Target, Streptomyces phosphoribosyl-ATP pyrophosphohydrolase: MTYDPMARLAEFHAAFGIENERDSDDKENLVLLRRRLVAEEADEVCVELARLARRVERRQLGRSARIALAKELADLLYVTYGTAEVLNIPLPQVFEEVHRSNLSKLGLDGRPIRRFDGKVLKGPNYVEADVERVLFSAAPGQEAA

Starting design, a 71-residue minibinder: MSRLVRRLVRILEKVIRRHARYGGDEDDDDLLEDVKIIAAYLINRYRDELSPDDVAEIIAIVRAIERALRQ

Modelled complex:
Amino acid sequence: MTYDPMARLAEFHAAFGIENERDSDDKENLVLLRRRLVAEEADEVCVELARLARRVERRQLGRSARIALAKELADLLYVTYGTAEVLNIPLPQVFEEVHRSNLSKLGLDGRPIRRFDGKVLKGPNYVEADVERVLFSAAPGQEAA
Amino acid sequence: MSRLVRRLVRILEKVIRRHARYGGDEDDDDLLEDVKIIAAYLINRYRDELSPDDVAEIIAIVRAIERALRQ
């Protein structure tokens, strides 16, 4: 089976009658709902990370926190892809562009350049993610029409 | 109870259910400490949106959980 979360979210939205931005009579409320859903799942991920961190500090497995974290990480992905689906964002393509940009942070020797606190710095070959191109490039056929 | 407070309380309830279902040998003192730390985190996270009455409700719920766990 091909991993296609955008297709899965489209299937879920069709089954549950969830509106797309293109067809919504109340686009502002649609967007604000997505903000709330993402914030809620992010909170639940952070809660389970806090539980797991306490277990790791005490050198315990943290079975309950690990099970919950896996569930909440999947839920966060689900609402993230759901938001992209509702708002017609080509998230897989945006993700690949972000990945390309992040890897371009490597130094000339192909190694990360780090600040004293471990933050990865931009190397001399850094190329900023071009999300504008990904979102607003002409679709196949639009330029010919 | 405001919609935000209800959502934060539901997070605490999920922690309790997950402890009961998956906690194994973890005891109720571990659960109570989780609840207190998580409540403090959520109150701080939403400090600009929670009224003093909202905070008091969350604290009261934590105390009710504490009483229930110590029976």

The site is mostly helical. The target offers an acidic patch (E40, D43, E44, E48, E72), a basic patch (R51, R54, R55, R58), and nonpolar surfaces around V47 and I67/A68. The binder meets it with helices 1 and 2 and the loop between them. All structures and binding outcomes here are computed predictions, not measurements. Each mutant is built on the best design so far, the parent.

### Mutant 1

Re: I to L at position 11 and V to P at position 15, predicted binding is about the same as the parent's. L11 keeps contact with target E44 but loses V47, and P15 rests against target R51 as valine does. Proline usually strains a helix, so the tolerance is surprising. The parent stays.

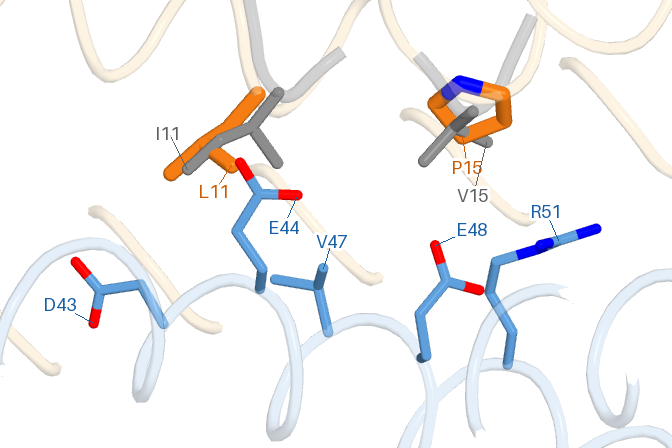
I to L at 11 and V to P at 15 near target E44, V47 and R51, with old side chains gray, new ones orange and target residues blue. The close-ups each come from a single predicted structure, whose polar contacts are dashed; some don't hold up in repeat predictions, and the text doesn't count them.

### Mutant 2

Y to Q at position 22 and R to N at position 45 vs. the parent: weaker, by prediction. The Y22 ring covers target S64 and I67, whereas glutamine only grazes S64. N45 trades a salt bridge to target D43 for a hydrogen bond. Either loss could be responsible.

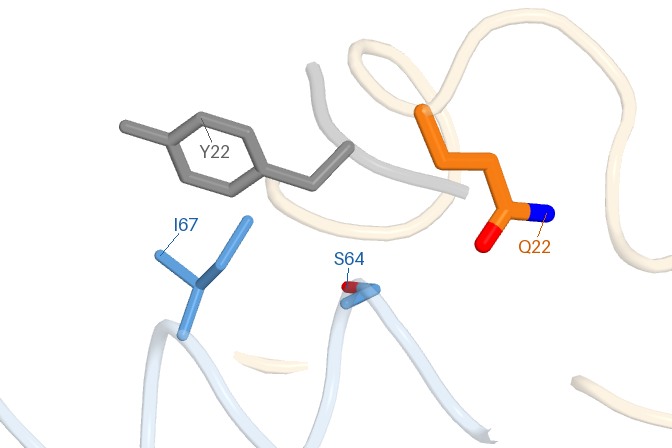
Y to Q at 22, beside target S64 and I67.

### Mutant 3

In terms of predicted binding, R to M at position 3 with Y to N at position 46 makes the binder inferior to the parent. M3 removes a positive charge near target R36, which ought to help. N46 still hydrogen-bonds to target D43 but lacks the ring's packing, the likelier cost.

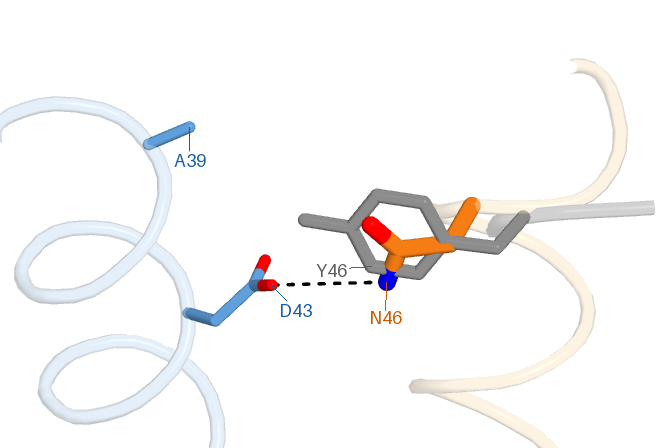
Y to N at 46, beside target A39 and D43.

### Mutant 4

If R to V at position 7 and E to A at position 33 are made, binding is expected to be roughly untouched, so the parent stays. Salt bridges to target E40, D43 and R54 disappear. Neighbors may compensate: binder R10 picks up target E40 and E44, and binder D30 picks up target R54.

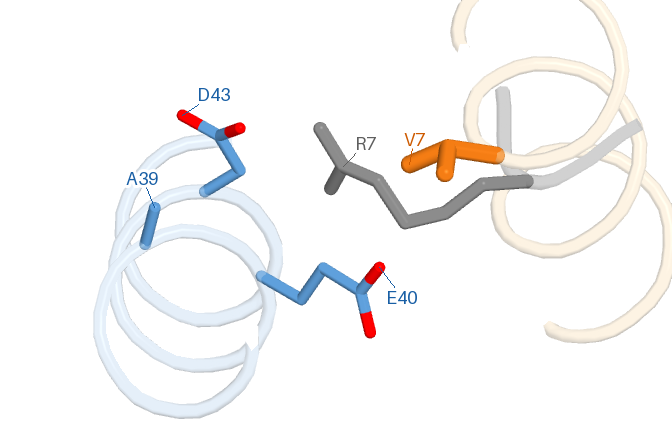
R to V at 7, beside target E40 and D43.

### Mutant 5

Should the binder carry E to T at position 33, D to E at position 34 and I to W at position 37, its predicted affinity falls. W37 adds contact with target A50, but positions 33 and 34 both lose their salt bridges to target R54. The added bulk apparently cannot make up for that.

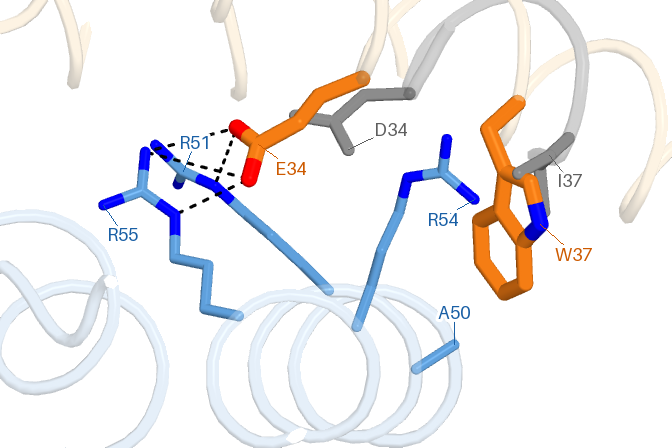
D to E at 34 and I to W at 37, with target A50, R51, R54 and R55.

### Mutant 6

Re: R to N at position 7 and V to K at position 15, the modelled binding is looser. N7 gives up the salt bridges to target E40 and D43, and K15 puts a positive charge beside target R51. Since mutant 4 tolerates losing R7, that repulsion is the stronger suspect.

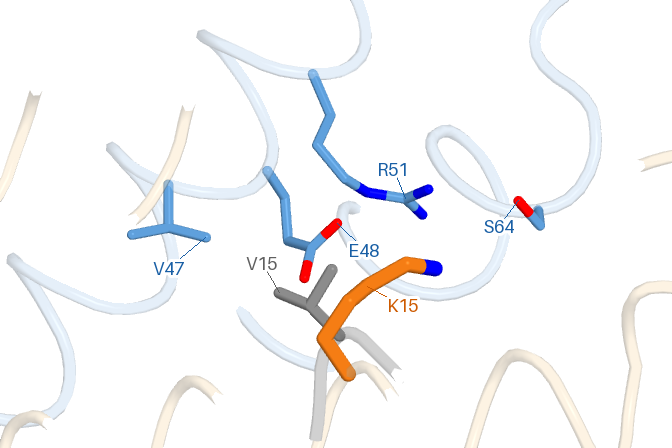
V to K at 15, near target V47, E48 and R51.

### Mutant 7

R to Y at position 18 and D to L at position 30 vs. the parent: stronger predicted binding. On helix 1, R18 pairs with target E48 and E72 but also sits near the like-charged K71. Tyrosine instead lies against target I67 and A68. On helix 2, L30 exchanges a salt bridge to target R58 for packing against R55 and R58.

Exposed salt bridges often earn little because water competes for the charges, so covering nonpolar surface may pay better here. Both changes carry forward.

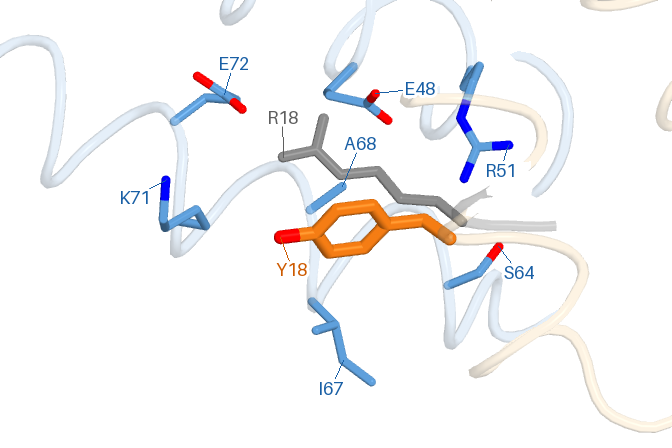
R to Y at 18, with target E48, I67, A68, K71 and E72.

### Mutant 8

For computed binding, L to K at position 8 with I to L at position 11 leaves the binder far inferior to the parent. L11 again loses target V47, as it does without evident harm in mutant 1. L8 has no lasting target contact, and K8 only brushes target D43. Lysine may disturb the binder's own packing, and neighboring R7 loses its bridge to target D43.

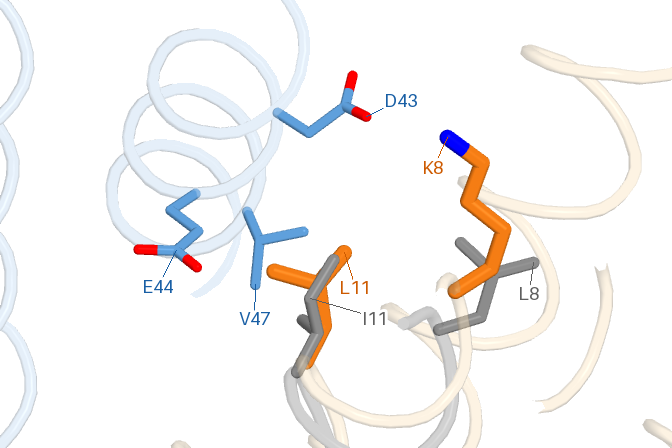
L to K at 8 and I to L at 11, near target D43, E44 and V47.

### Mutant 9

If L to K at position 8 and I to L at position 11 are joined by V to A at position 62, binding is predicted to be compromised. Position 62, on helix 3, has no stable target contact either way. Binder R7 again loses its bridge to target D43, and K8 remains the likely culprit.

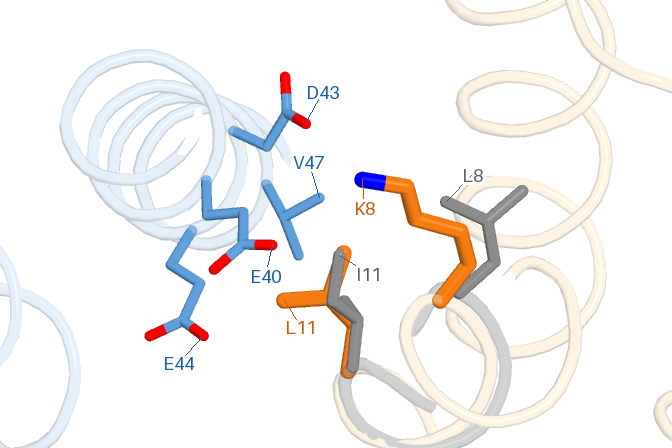
L to K at 8 and I to L at 11, near target E40, D43 and E44.

### Mutant 10

Should the binder carry V to L at position 9, I to L at position 11 and L to I at position 12, its expected affinity rises. Of these, only L11 holds a target contact, against E44. Elsewhere, binder K14 gains a salt bridge to target E48 and binder D27 one to target R58, while a few other contacts go.

Helix 1 may be settling differently, though no single change can be credited. All three carry forward, and the presence of L11 further implicates K8 in mutants 8 and 9.

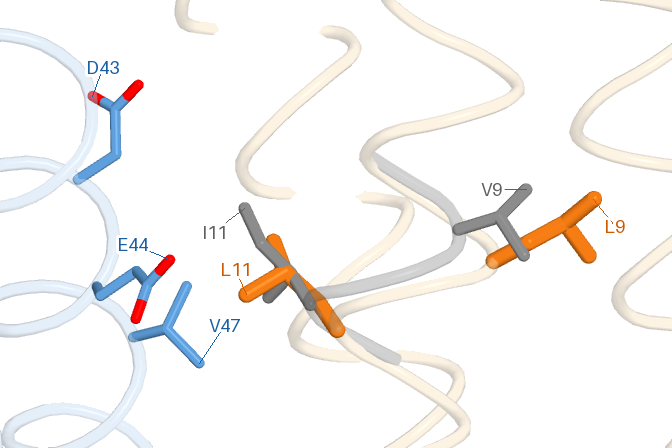
V to L at 9 and I to L at 11, with target D43, E44 and V47.

### Mutant 11

Re: E to D at position 26, R to S at position 45 and Y to T at position 46, predicted binding is far looser. In the parent, E26 reaches from the loop to target R55, while R45 and Y46 hold target D43. All three replacements are shorter, but the mutant cannot be placed reliably on the target, so there are no new contacts to interpret.

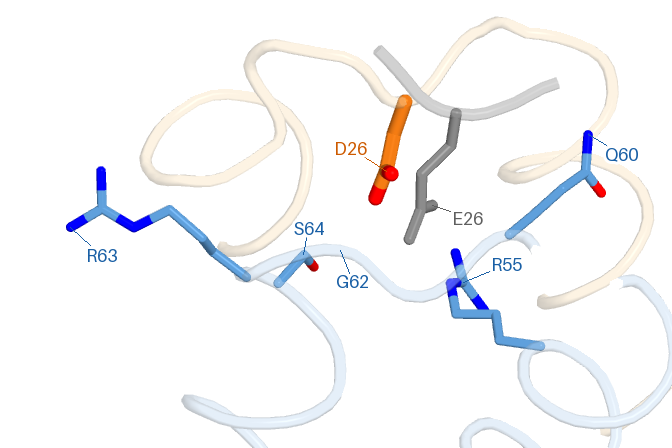
E to D at 26, with target R55, Q60 and S64.

### Mutant 12

Y to M at position 18 and R to H at position 45 vs. the parent: weaker, as modelled. M18 still touches target I67 and A68, though a flexible chain may cover them less well than a ring. H45 lets go of target D43, and binder D27 and D29 lose their bridges to target R58.

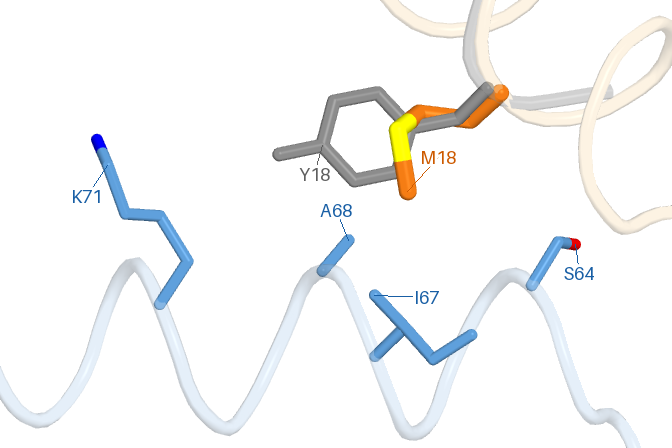
Y to M at 18, beside target I67 and A68.

### Mutant 13

In predicted binding, K to R at position 14, Y to F at position 18 and E to P at position 33 put the binder far below the parent. F18 keeps tyrosine's packing partners, and R14 keeps target E48 and E72 but loses E44. P33 gives up the bridge to target R54 and may distort helix 2, which would fit the adjoining loop losing target R55, R58 and Q60.

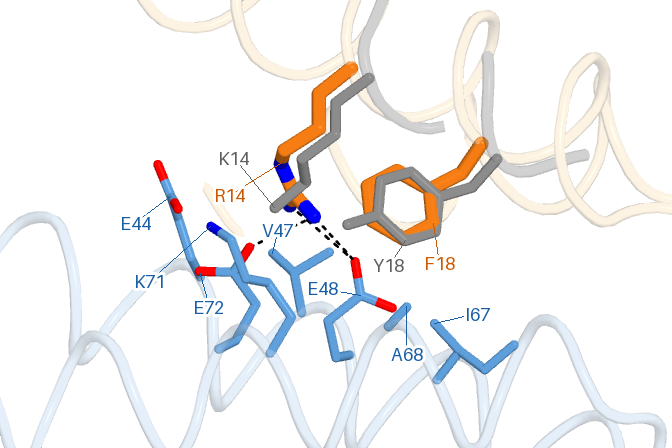
K to R at 14 and Y to F at 18, with target E44, E48, I67, A68 and E72.

### Mutant 14

If R to Q at position 7, Y to R at position 18 and L to D at position 30 are made, binding is expected to suffer. This undoes mutant 7, taking position 18 off target I67 and returning a positive charge near target K71. Q7 also keeps only a hydrogen bond to target D43, so the blame may be shared.

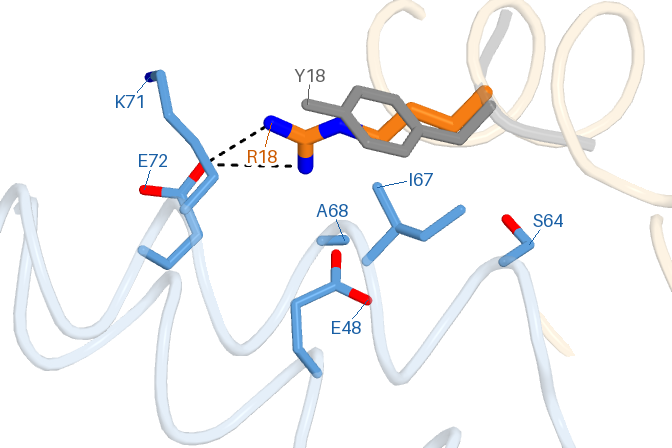
Y to R at 18, with target E48, I67, K71 and E72.

### Mutant 15

Should the binder carry N to D at position 44 and R to Q at position 45, its predicted affinity holds about steady, and the parent stays. Position 44 makes no consistent target contact, and Q45 only skims target D43. The R45 salt bridge thus looks dispensable, which shifts suspicion toward losing Y22 in mutant 2 and Y18 in mutant 12.

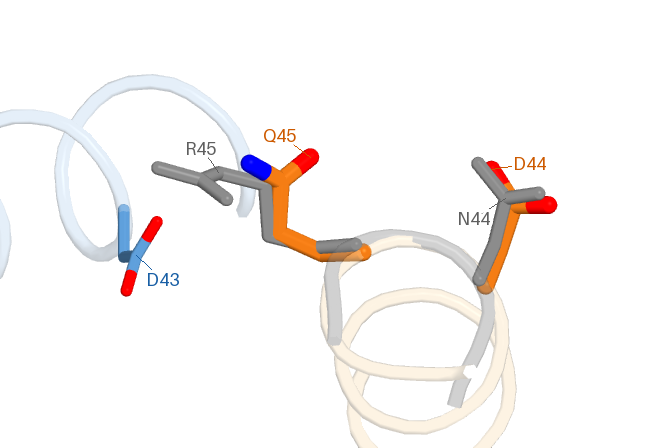
N to D at 44 and R to Q at 45, with target D43.

### Mutant 16

Re: D to T at position 27 and L to D at position 30, computed binding is much like that of the parent, which is kept. T27 loses target R58 and Q60, but D30 bridges to R58 and still lies against target R55. Leucine seems optional here, hinting that Y18 matters more in mutant 7.

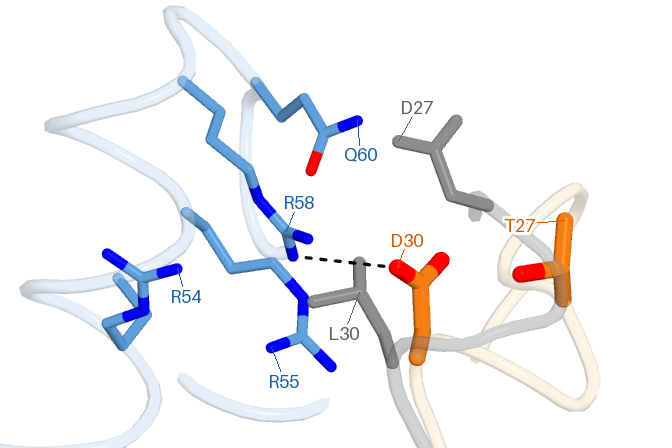
D to T at 27 and L to D at 30, near target R55, R58 and Q60.

### Mutant 17

L to I at position 30 and D to P at position 34 vs. the parent: far weaker, by prediction. I30 hardly reaches target R58, and P34 forfeits the salt bridges to target R51 and R55. Proline also lacks the backbone NH that a helix uses, so both charge pairing and helix 2 may suffer.

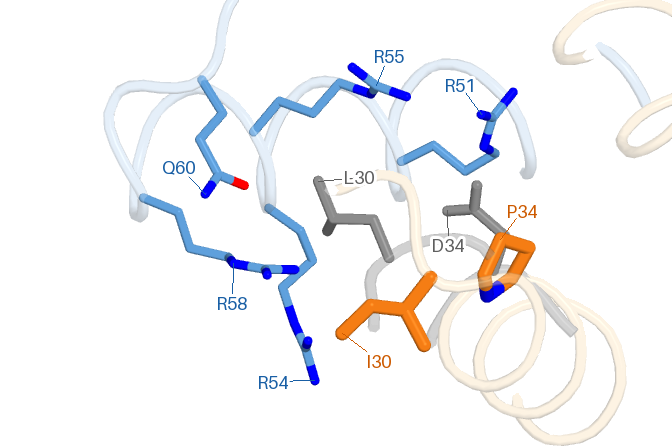
L to I at 30 and D to P at 34, with target R51, R55 and R58.

### Mutant 18

In terms of modelled binding, R to L at position 7, D to N at position 27 and D to E at position 34 make the binder much inferior to the parent. L7 and N27 lose their salt bridges to target D43 and R58, respectively. E34 keeps target R51 and R55, so the contacts show no direct penalty for its extra length. Loosening both ends of the interface together may be the problem.

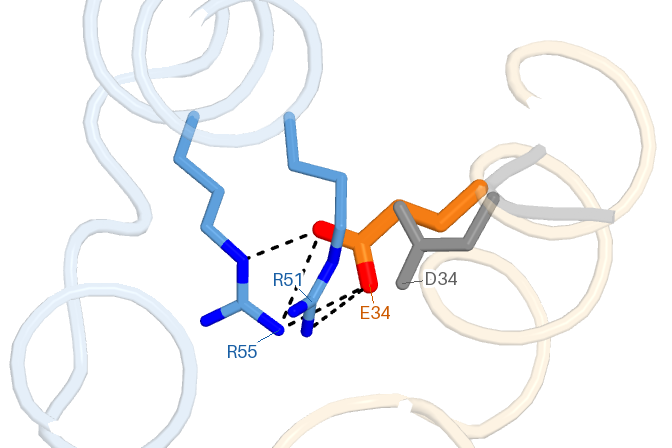
D to E at 34, beside target R51 and R55.

### Mutant 19

If G to E at position 23, D to T at position 34 and Y to M at position 41 are made, predicted binding is badly compromised. In the loop, E23 gains hydrogen bonds to target R63 and S64. However, T34 cannot form salt bridges with target R51 and R55, and M41 keeps only target V47, losing tyrosine's contacts with D43 and C46. These losses seem to outweigh the gain.

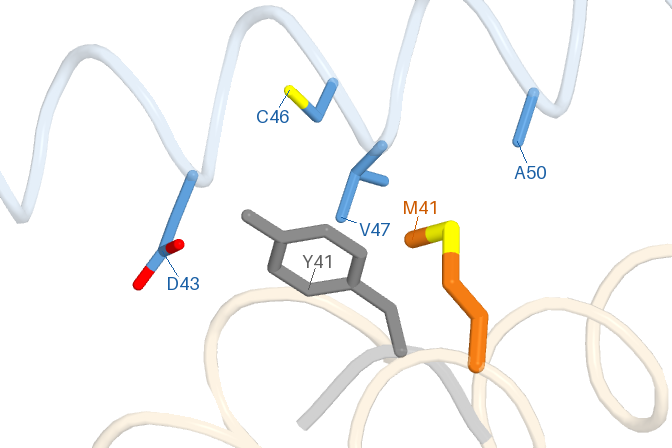
Y to M at 41, with target D43, C46 and V47.

### The best design and what the target wants

Mutant 10 is the best overall and is predicted to bind far better than the start. It carries L9, L11, I12, Y18 and L30.

Final sequence: MSRLVRRLLRLIEKVIRYHARYGGDEDDDLLLEDVKIIAAYLINRYRDELSPDDVAEIIAIVRAIERALRQ

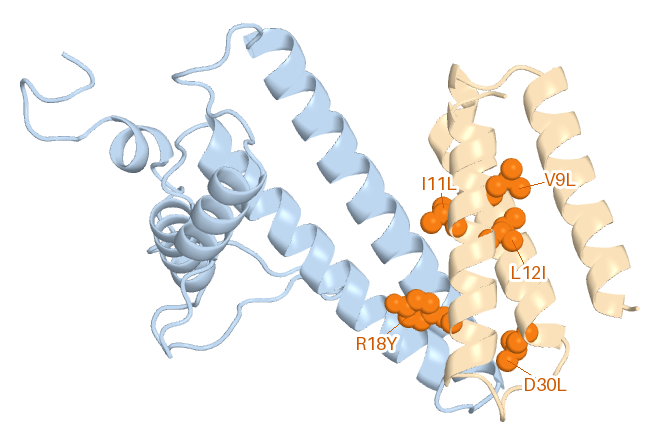
The final complex, target pale blue and binder pale orange, with side chains that differ from the start as orange spheres.

The predictions favor a binder that complements the target's two charged patches. Basic R7 and K14 face target D43, E44, E48 and E72, while acidic E26, D27, D29, E33 and D34 face the target's arginines. Every mutant replacing D34 fares worse, although each has other changes too. The salt bridges from binder positions 7, 27, 33 and 45 can be spared in some combinations.

They also favor tyrosines at 18 and 22 over target I67, and at 41 and 46 around target D43, with nonpolar side chains at 11, 15 and 37 packing along the target's helix from E44 to R51. They argue against lysine at binder positions 8 and 15, proline at 33 or 34, and stripping several charge pairs or aromatic contacts with nothing to take their place.